Designing a minibinder against GTP cyclohydrolase 1 feedback regulatory protein

The target was the GTP cyclohydrolase 1 feedback regulatory protein from Neoptera: MEPVKNVPECLPVNFTYVAVKASLYASDSSVFGLDEAETKALVKKFSNYQKPVINGILLKAAPMEVVNALSQLGYRVVATTGEAEIVWTMQREIL

The starting design was a minibinder of 79 residues: SFEEIVRALRASAEESSNMSPESIDSFVELVVELLESAAKESNPERRERIIRTLRSIFRHQGLDVAVLDEAIRLALRES

In silico complex, binder last:
Amino acid sequence: MEPVKNVPECLPVNFTYVAVKASLYASDSSVFGLDEAETKALVKKFSNYQKPVINGILLKAAPMEVVNALSQLGYRVVATTGEAEIVWTMQREIL
Amino acid sequence: SFEEIVRALRASAEESSNMSPESIDSFVELVVELLESAAKESNPERRERIIRTLRSIFRHQGLDVAVLDEAIRLALRES
């Protein structure tokens, strides 16, 4: 019986990325990489407040609240880095 | 009306997922906001991008895309 070939050949898979930055202790989080519609949805969810920062926005939400909301939008965490402040890098497949 | 869309989306999430009631409320709120953005978007390329996002979300959650497609159709018709 021949083995089953489950390895796809070099198919392009495209992702979009966002990043969440905050200390775990923070009540505010910076978010980078959201498009306009996603920004609107998250701002409305988190107190209708946003503050522009360079390349992103500040939301009045603790970082895990933001990460969980982004997970509902189809993002998944693929990397974390940091010590005092942590960056969660999240990706979603582009269809 | 958007009220009918909300009820259909909520029912779909309740029937097809293991989300808690609080998580379902949060999820429906996010989806409705994206639908409203798509309905208000005049640029067809940007509107299609929002629609692709919605479909990706439904696939990620294991939800019936047919329910989403009907919600999209209704939202765009009312705009």

The site centred on a helical surface of the target, where A37, A41, A69 and L73 offered nonpolar contacts beside K44, K45 and Q72. It continued past G74 to R92, E93 and the terminal L95. The binder covered it with its second helix, bearing S26, F27, L30, E33 and L34, and its third, bearing S56, I57, R59 and H60. All structures and binding effects described here came from computation, not measurement.

The first variant was L30W. Binder L30 lay against target A41, K45 and L73. With tryptophan there, interaction with the target was predicted to be strongly disfavoured relative to the start. The variant could not be placed reliably on the target, so I had no new contacts to read, but the indole was probably too large for the space leucine filled.

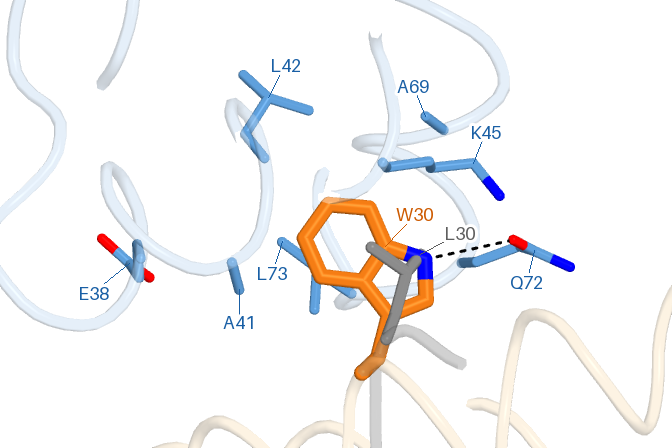
L30W among target A41, K45, A69 and L73, with the old side chain in gray, the new one in orange and target residues in blue. Dashes in these pictures mark polar contacts in a single prediction; the text counts only contacts that most of the models share.

H60Y changed a binder histidine that rested on target G74. The computed outcome, against the starting design, was a wash, and the histidine stayed. Tyrosine kept the G74 contact and also reached target R76. The position seemed to have room for a larger ring, though the extra reach brought no evident benefit.

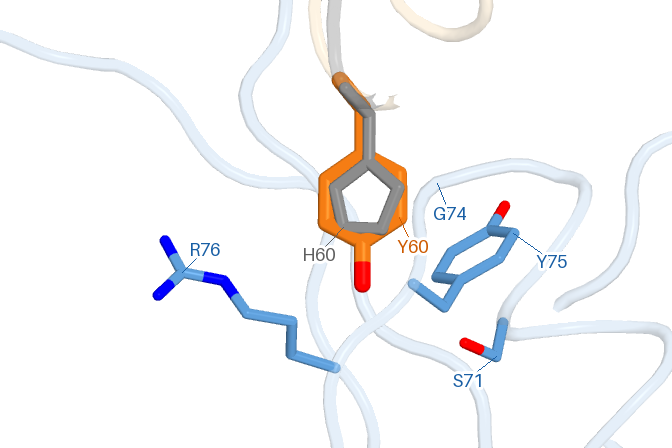
H60Y beside target S71, G74, Y75 and R76.

Q61H replaced a binder glutamine that only grazed target S71 and Q72. My read of the prediction was a large gain in affinity, and this became the best design so far. H61 formed a hydrogen bond to the backbone of target Q72. Elsewhere, binder E29 gained a salt bridge to target K45 and binder L30 reached target A69, while the K40 residues of the two chains drew close. Binder S23, S26 and F27 gave up their hydrogen bonds or packing with Q72. I suspect the less flexible imidazole anchored the third helix to the target's main chain and let the second settle differently.

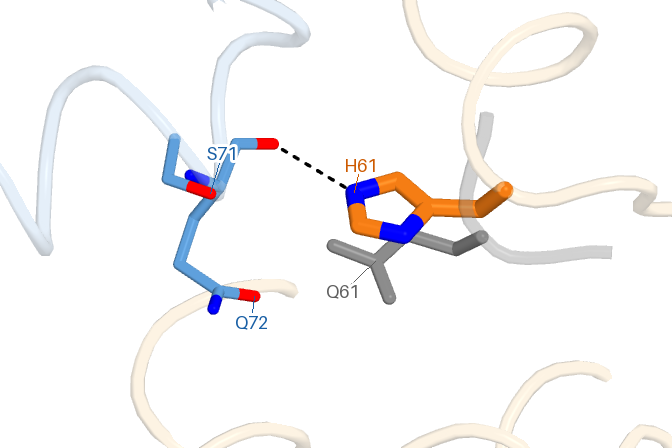
Q61H next to target S71 and Q72.

With Q61H carried forward, F27G removed a binder ring that now only brushed target Q72. Under this variant, the modelled interaction was strongly disfavoured. Glycine remained marginally in touch with Q72, but the salt bridge from binder E29 to target K45 disappeared. The phenylalanine may have supported the binder's own packing, and glycine also tends to destabilise a helix.

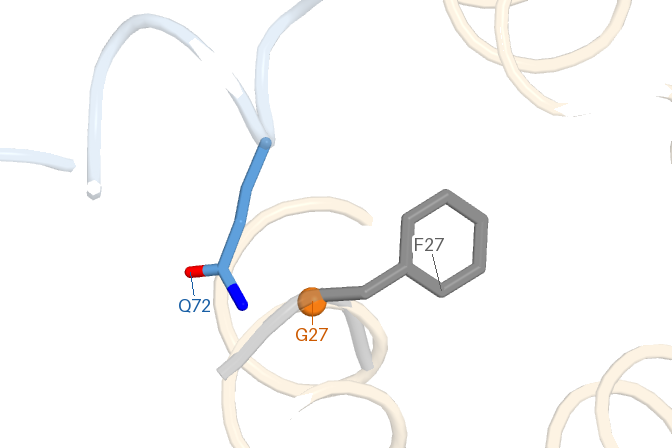
F27G near target Q72.

L34W enlarged the binder leucine that sat against target A37. Compared with the best design so far, the predicted outcome was a large loss. No dependable bound arrangement emerged. As at position 30, the likeliest explanation was that a closely fitting surface left no room for tryptophan.

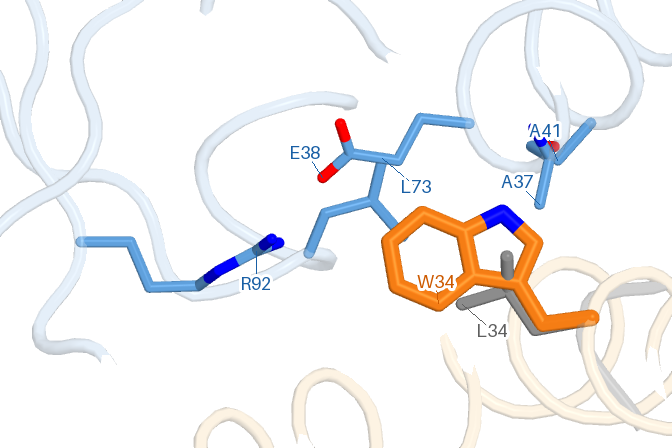
L34W laid onto the earlier design's pose, with target A37, E38, A41, L73 and R92.

R59H altered a binder arginine that made a salt bridge with target E93 and leaned on target L95. I read the prediction as a gain in affinity, and Q61H/R59H became the best design so far. Histidine retained the L95 contact, and binder H61 now packed against target Q72. The salt bridge was gone, as was a hydrogen bond from binder R52 to the L95 backbone. Exposed polar pairs often contribute little because water competes for them, and a more compact residue may have let the third helix sit closer.

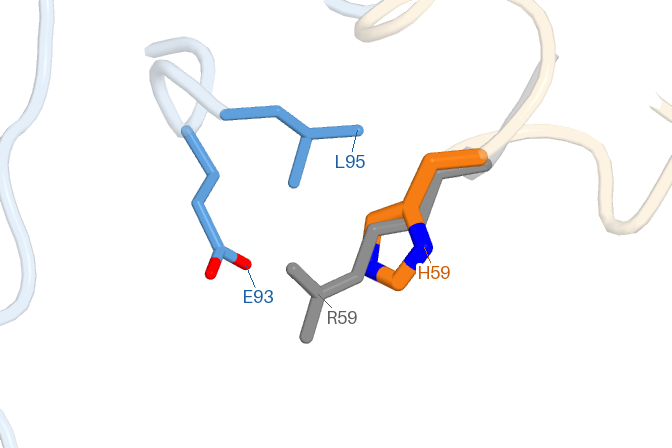
R59H alongside target E93 and L95.

On the Q61H/R59H background, F27L exchanged the binder phenylalanine at the fringe of target Q72 for a smaller hydrophobic residue. Interaction was predicted to be disfavoured. Leucine made firmer contact with Q72, but binder L30 lost its packing against target K45 and A69. This again suggested that the ring helped to position the second helix.

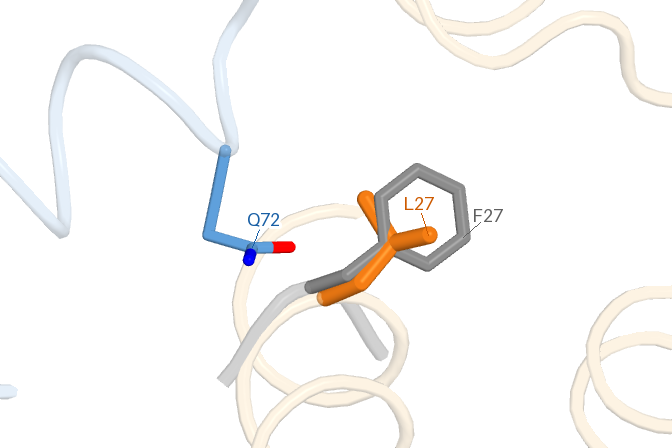
F27L beside target Q72.

F27R put a long, charged side chain in place of the same lightly touching ring. The computed outcome, relative to the best design so far, was a loss. Arginine lay against target Q72 and hydrogen-bonded to it, while binder H61 lost its packing there and gained a hydrogen bond to the backbone of target S71. Arginine may have competed with H61 for Q72, besides being a poor structural substitute for phenylalanine.

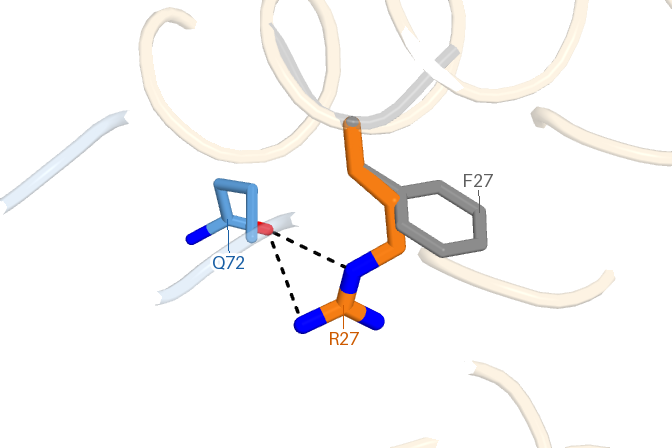
F27R with target Q72.

S26T added a methyl group to the binder serine that hydrogen-bonded to target K45. My read was probably no real difference in predicted affinity, and serine was retained. Threonine traded the hydrogen bond for packing against target K45, A69 and Q72, and binder L30 picked up target L42. The added packing presumably just offset the lost polar contact.

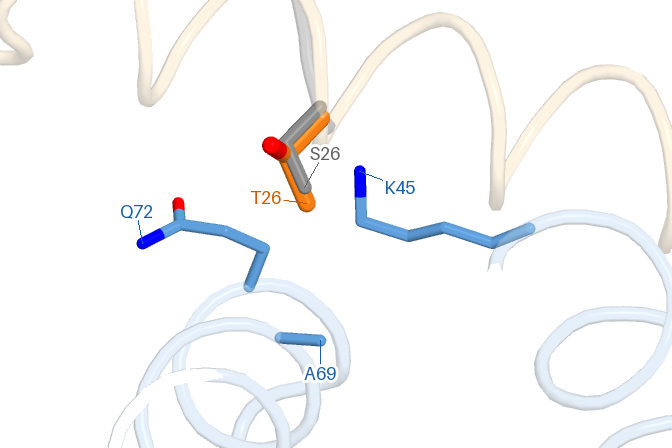
S26T among target K45, A69 and Q72.

E41D shortened a binder loop residue that had no persistent contact with the target. Under this variant, the interaction was expected to be unaffected. Aspartate made no lasting contact either, and keeping the same charge away from the interface probably changed little that the target could sense.

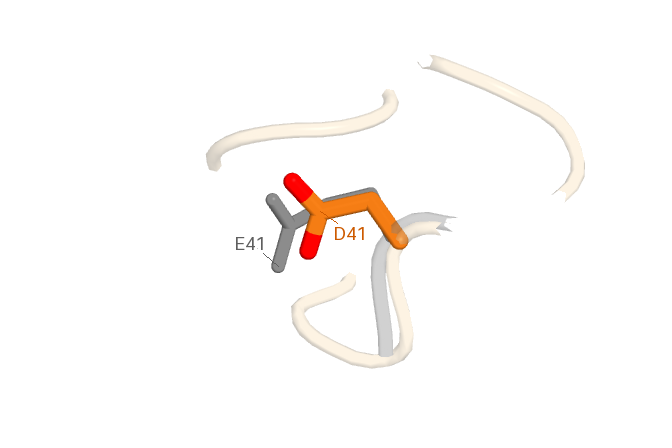
E41D, with no target residue near enough to be drawn.

I57Y replaced the binder isoleucine that rested against target L73. The modelled outcome, against the best design so far, was a large loss. Tyrosine still met L73, and it added contact with target R92 and a hydrogen bond to target E38. Binder S56, however, gained packing with target L95 while losing R92 and its hydrogen bond to the target E93 backbone, and binder H60 lost its hydrogen bond to the target G74 backbone. The bulky ring seemed to make its contacts by displacing its neighbours.

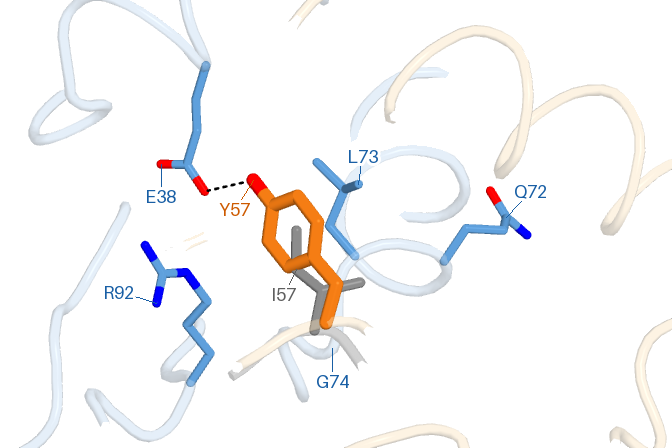
I57Y surrounded by target E38, L73, G74 and R92.

E33T changed a binder glutamate that lay across target A41 and K44 and formed a salt bridge with the lysine. I read the computed affinity as essentially unchanged, and the mutation was not kept. Threonine touched only A41, but binder E36 took up a salt bridge with target K44. An acid one helical turn away had apparently covered for the missing one.

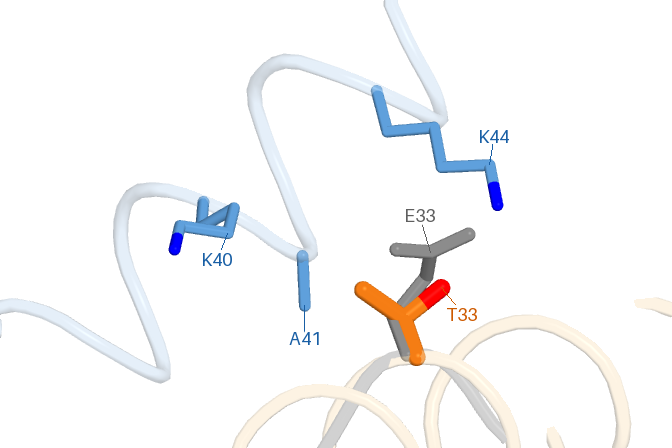
E33T facing target K40, A41 and K44.

K40R swapped the binder lysine that stood close to the target's own K40. With arginine, the predicted interaction was neither favoured nor disfavoured. The two positive charges remained near each other, so any repulsion probably persisted. The variant did not show what removing the charge would do.

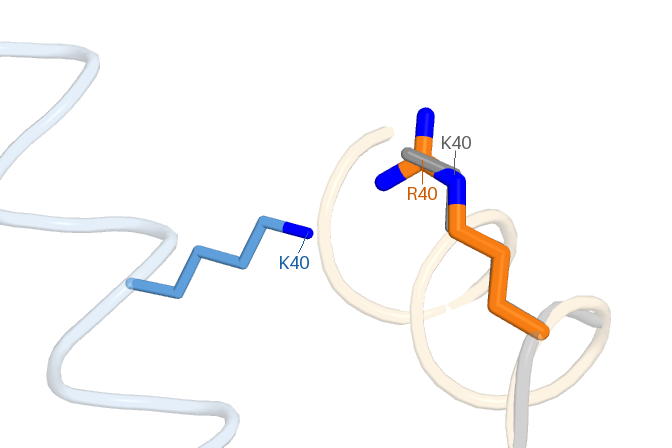
Binder mutation K40R opposite target K40.

S26W put an indole in place of the binder hydroxyl that bonded to target K45. Set against the best design so far, the computed outcome was a large loss. Tryptophan contacted target K45, A69 and Q72, and binder T53 met target E38. But binder E29 lost its salt bridge to K45, and binder L30 came away from K45 and A69. Threonine had touched the same target residues without penalty, which pointed to bulk as the problem.

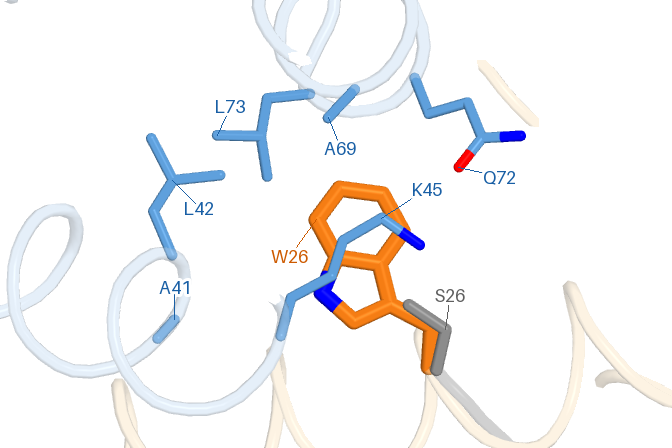
S26W with the old binder laid onto the new pose, showing target K45, A69, Q72 and their neighbours.

S26Y replaced that same serine, the partner of target K45, with a phenol. My read of the model was a large drop in affinity. Tyrosine lay against target K45 and Q72 without retaining the hydrogen bond. Binder T53 again met target E38, and binder H60 lost its hydrogen bond to the target G74 backbone. These changes on the third helix suggested that a large residue at position 26 shifted the binder as a whole.

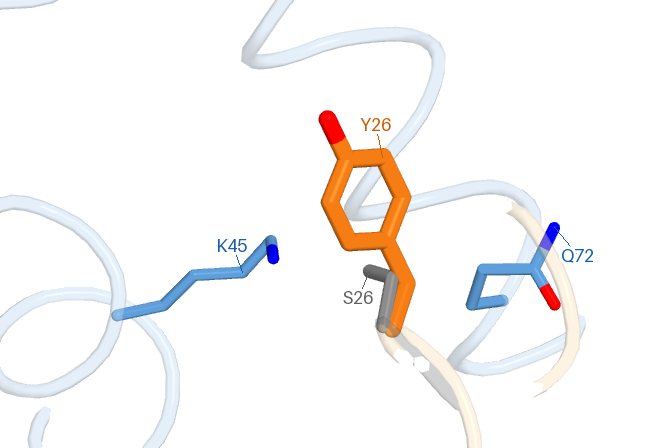
S26Y next to target K45 and Q72.

S37G removed a binder side chain that only skimmed target A37 and K40. Interaction with the target was predicted to be unaffected, and serine stayed. Glycine made no consistent contact. Unlike F27, this residue, further along the second helix, seemed to matter little to either the interface or its support.

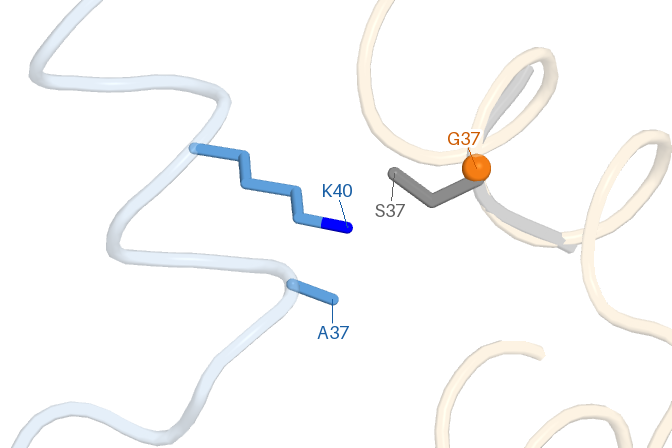
S37G near target A37 and K40.

S26R introduced a positive charge where the binder serine hydrogen-bonded to target K45. The predicted outcome, compared with the best design so far, was a large loss. Arginine pressed against the like-charged lysine, binder H61 lost its packing with target Q72, and binder T53 once more met target E38. Repulsion probably contributed, although the uncharged aromatics had already suggested that size alone could do the damage.

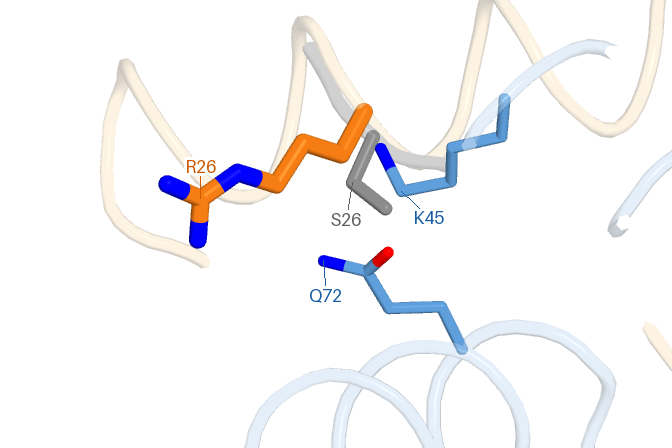
S26R beside target K45 and Q72.

I57L moved only a branch point in the binder side chain that contacted target L73. I read the prediction as a large loss of affinity. Leucine still touched L73, yet binder E29 lost its salt bridge to target K45, and binder L30 lost target K45 and A69. Together with the tyrosine result, this implied that the particular shape of isoleucine helped set how the two helices met the target.

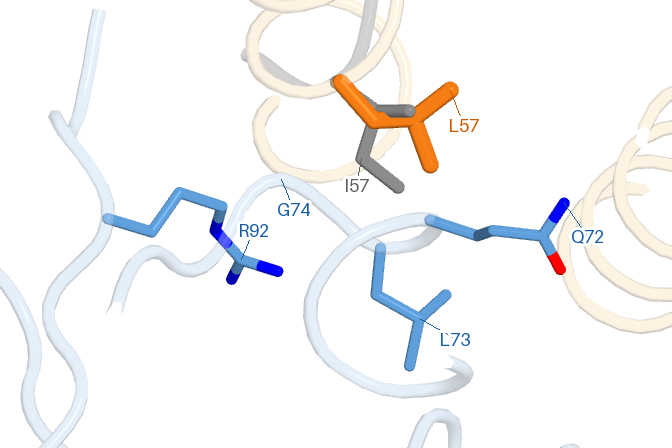
I57L among target Q72, L73, G74 and R92.

S56F replaced a binder serine that touched target R92 and hydrogen-bonded to the backbone of target E93 and L95. Under this variant, the computed interaction was disfavoured. Phenylalanine spread over target G74, R92, E93 and L95, and the backbone of binder S23 and F27 gained hydrogen bonds to target Q72. The serine's hydrogen bonds were lost, along with the contact of binder H59 with L95 and the bond from binder H60 to the G74 backbone. A broader nonpolar surface apparently could not replace a hydroxyl suited to the target's exposed main chain.

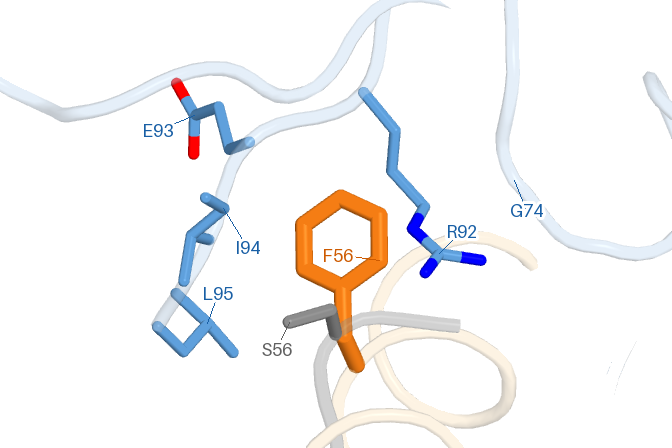
S56F against target G74, R92, E93, I94 and L95.

The best design overall was Q61H/R59H, which had a confidently modelled interface and was predicted to bind far better than the start: SFEEIVRALRASAEESSNMSPESIDSFVELVVELLESAAKESNPERRERIIRTLRSIFHHHGLDVAVLDEAIRLALRES

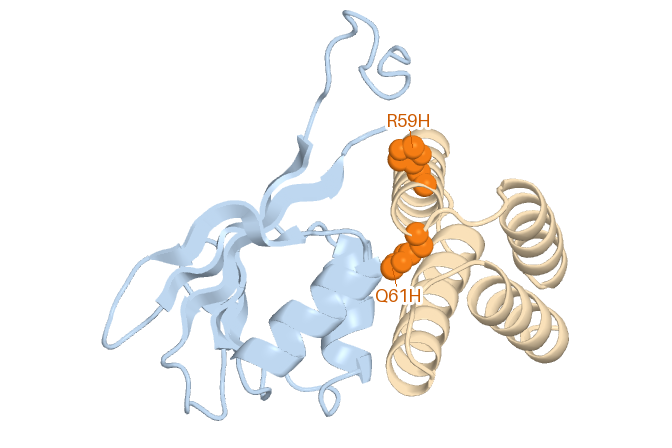
The whole final complex, with the target in pale blue, the binder in pale orange and the side chains of binder H59 and H61 as orange spheres.

On the binder's third helix, the predictions favoured compact polar residues that engaged the target's backbone: histidine at 61 for Q72, histidine at 60 for G74, and serine at 56 for E93 and L95. Tyrosine was tolerated at 60 in the starting design. Histidine was preferred to arginine at 59, against target L95, even at the cost of a salt bridge.

At the nonpolar centre, they favoured binder leucines at 30 and 34 over the target's alanines, and isoleucine at 57 against target L73. Binder position 26 needed to stay small, as serine or threonine, and position 27 did best with phenylalanine despite scant target contact. Acids suited the target's lysines, with binder E29 paired to K45 and either E33 or E36 to K44. Changes at binder positions 37, 40 and 41 made little difference.

The predictions argued against tryptophan at binder positions 30 and 34, large residues at 26, phenylalanine at 56, and even a conservative swap at 57. A side chain that gained contacts of its own repeatedly lowered the predicted affinity when its neighbours lost theirs.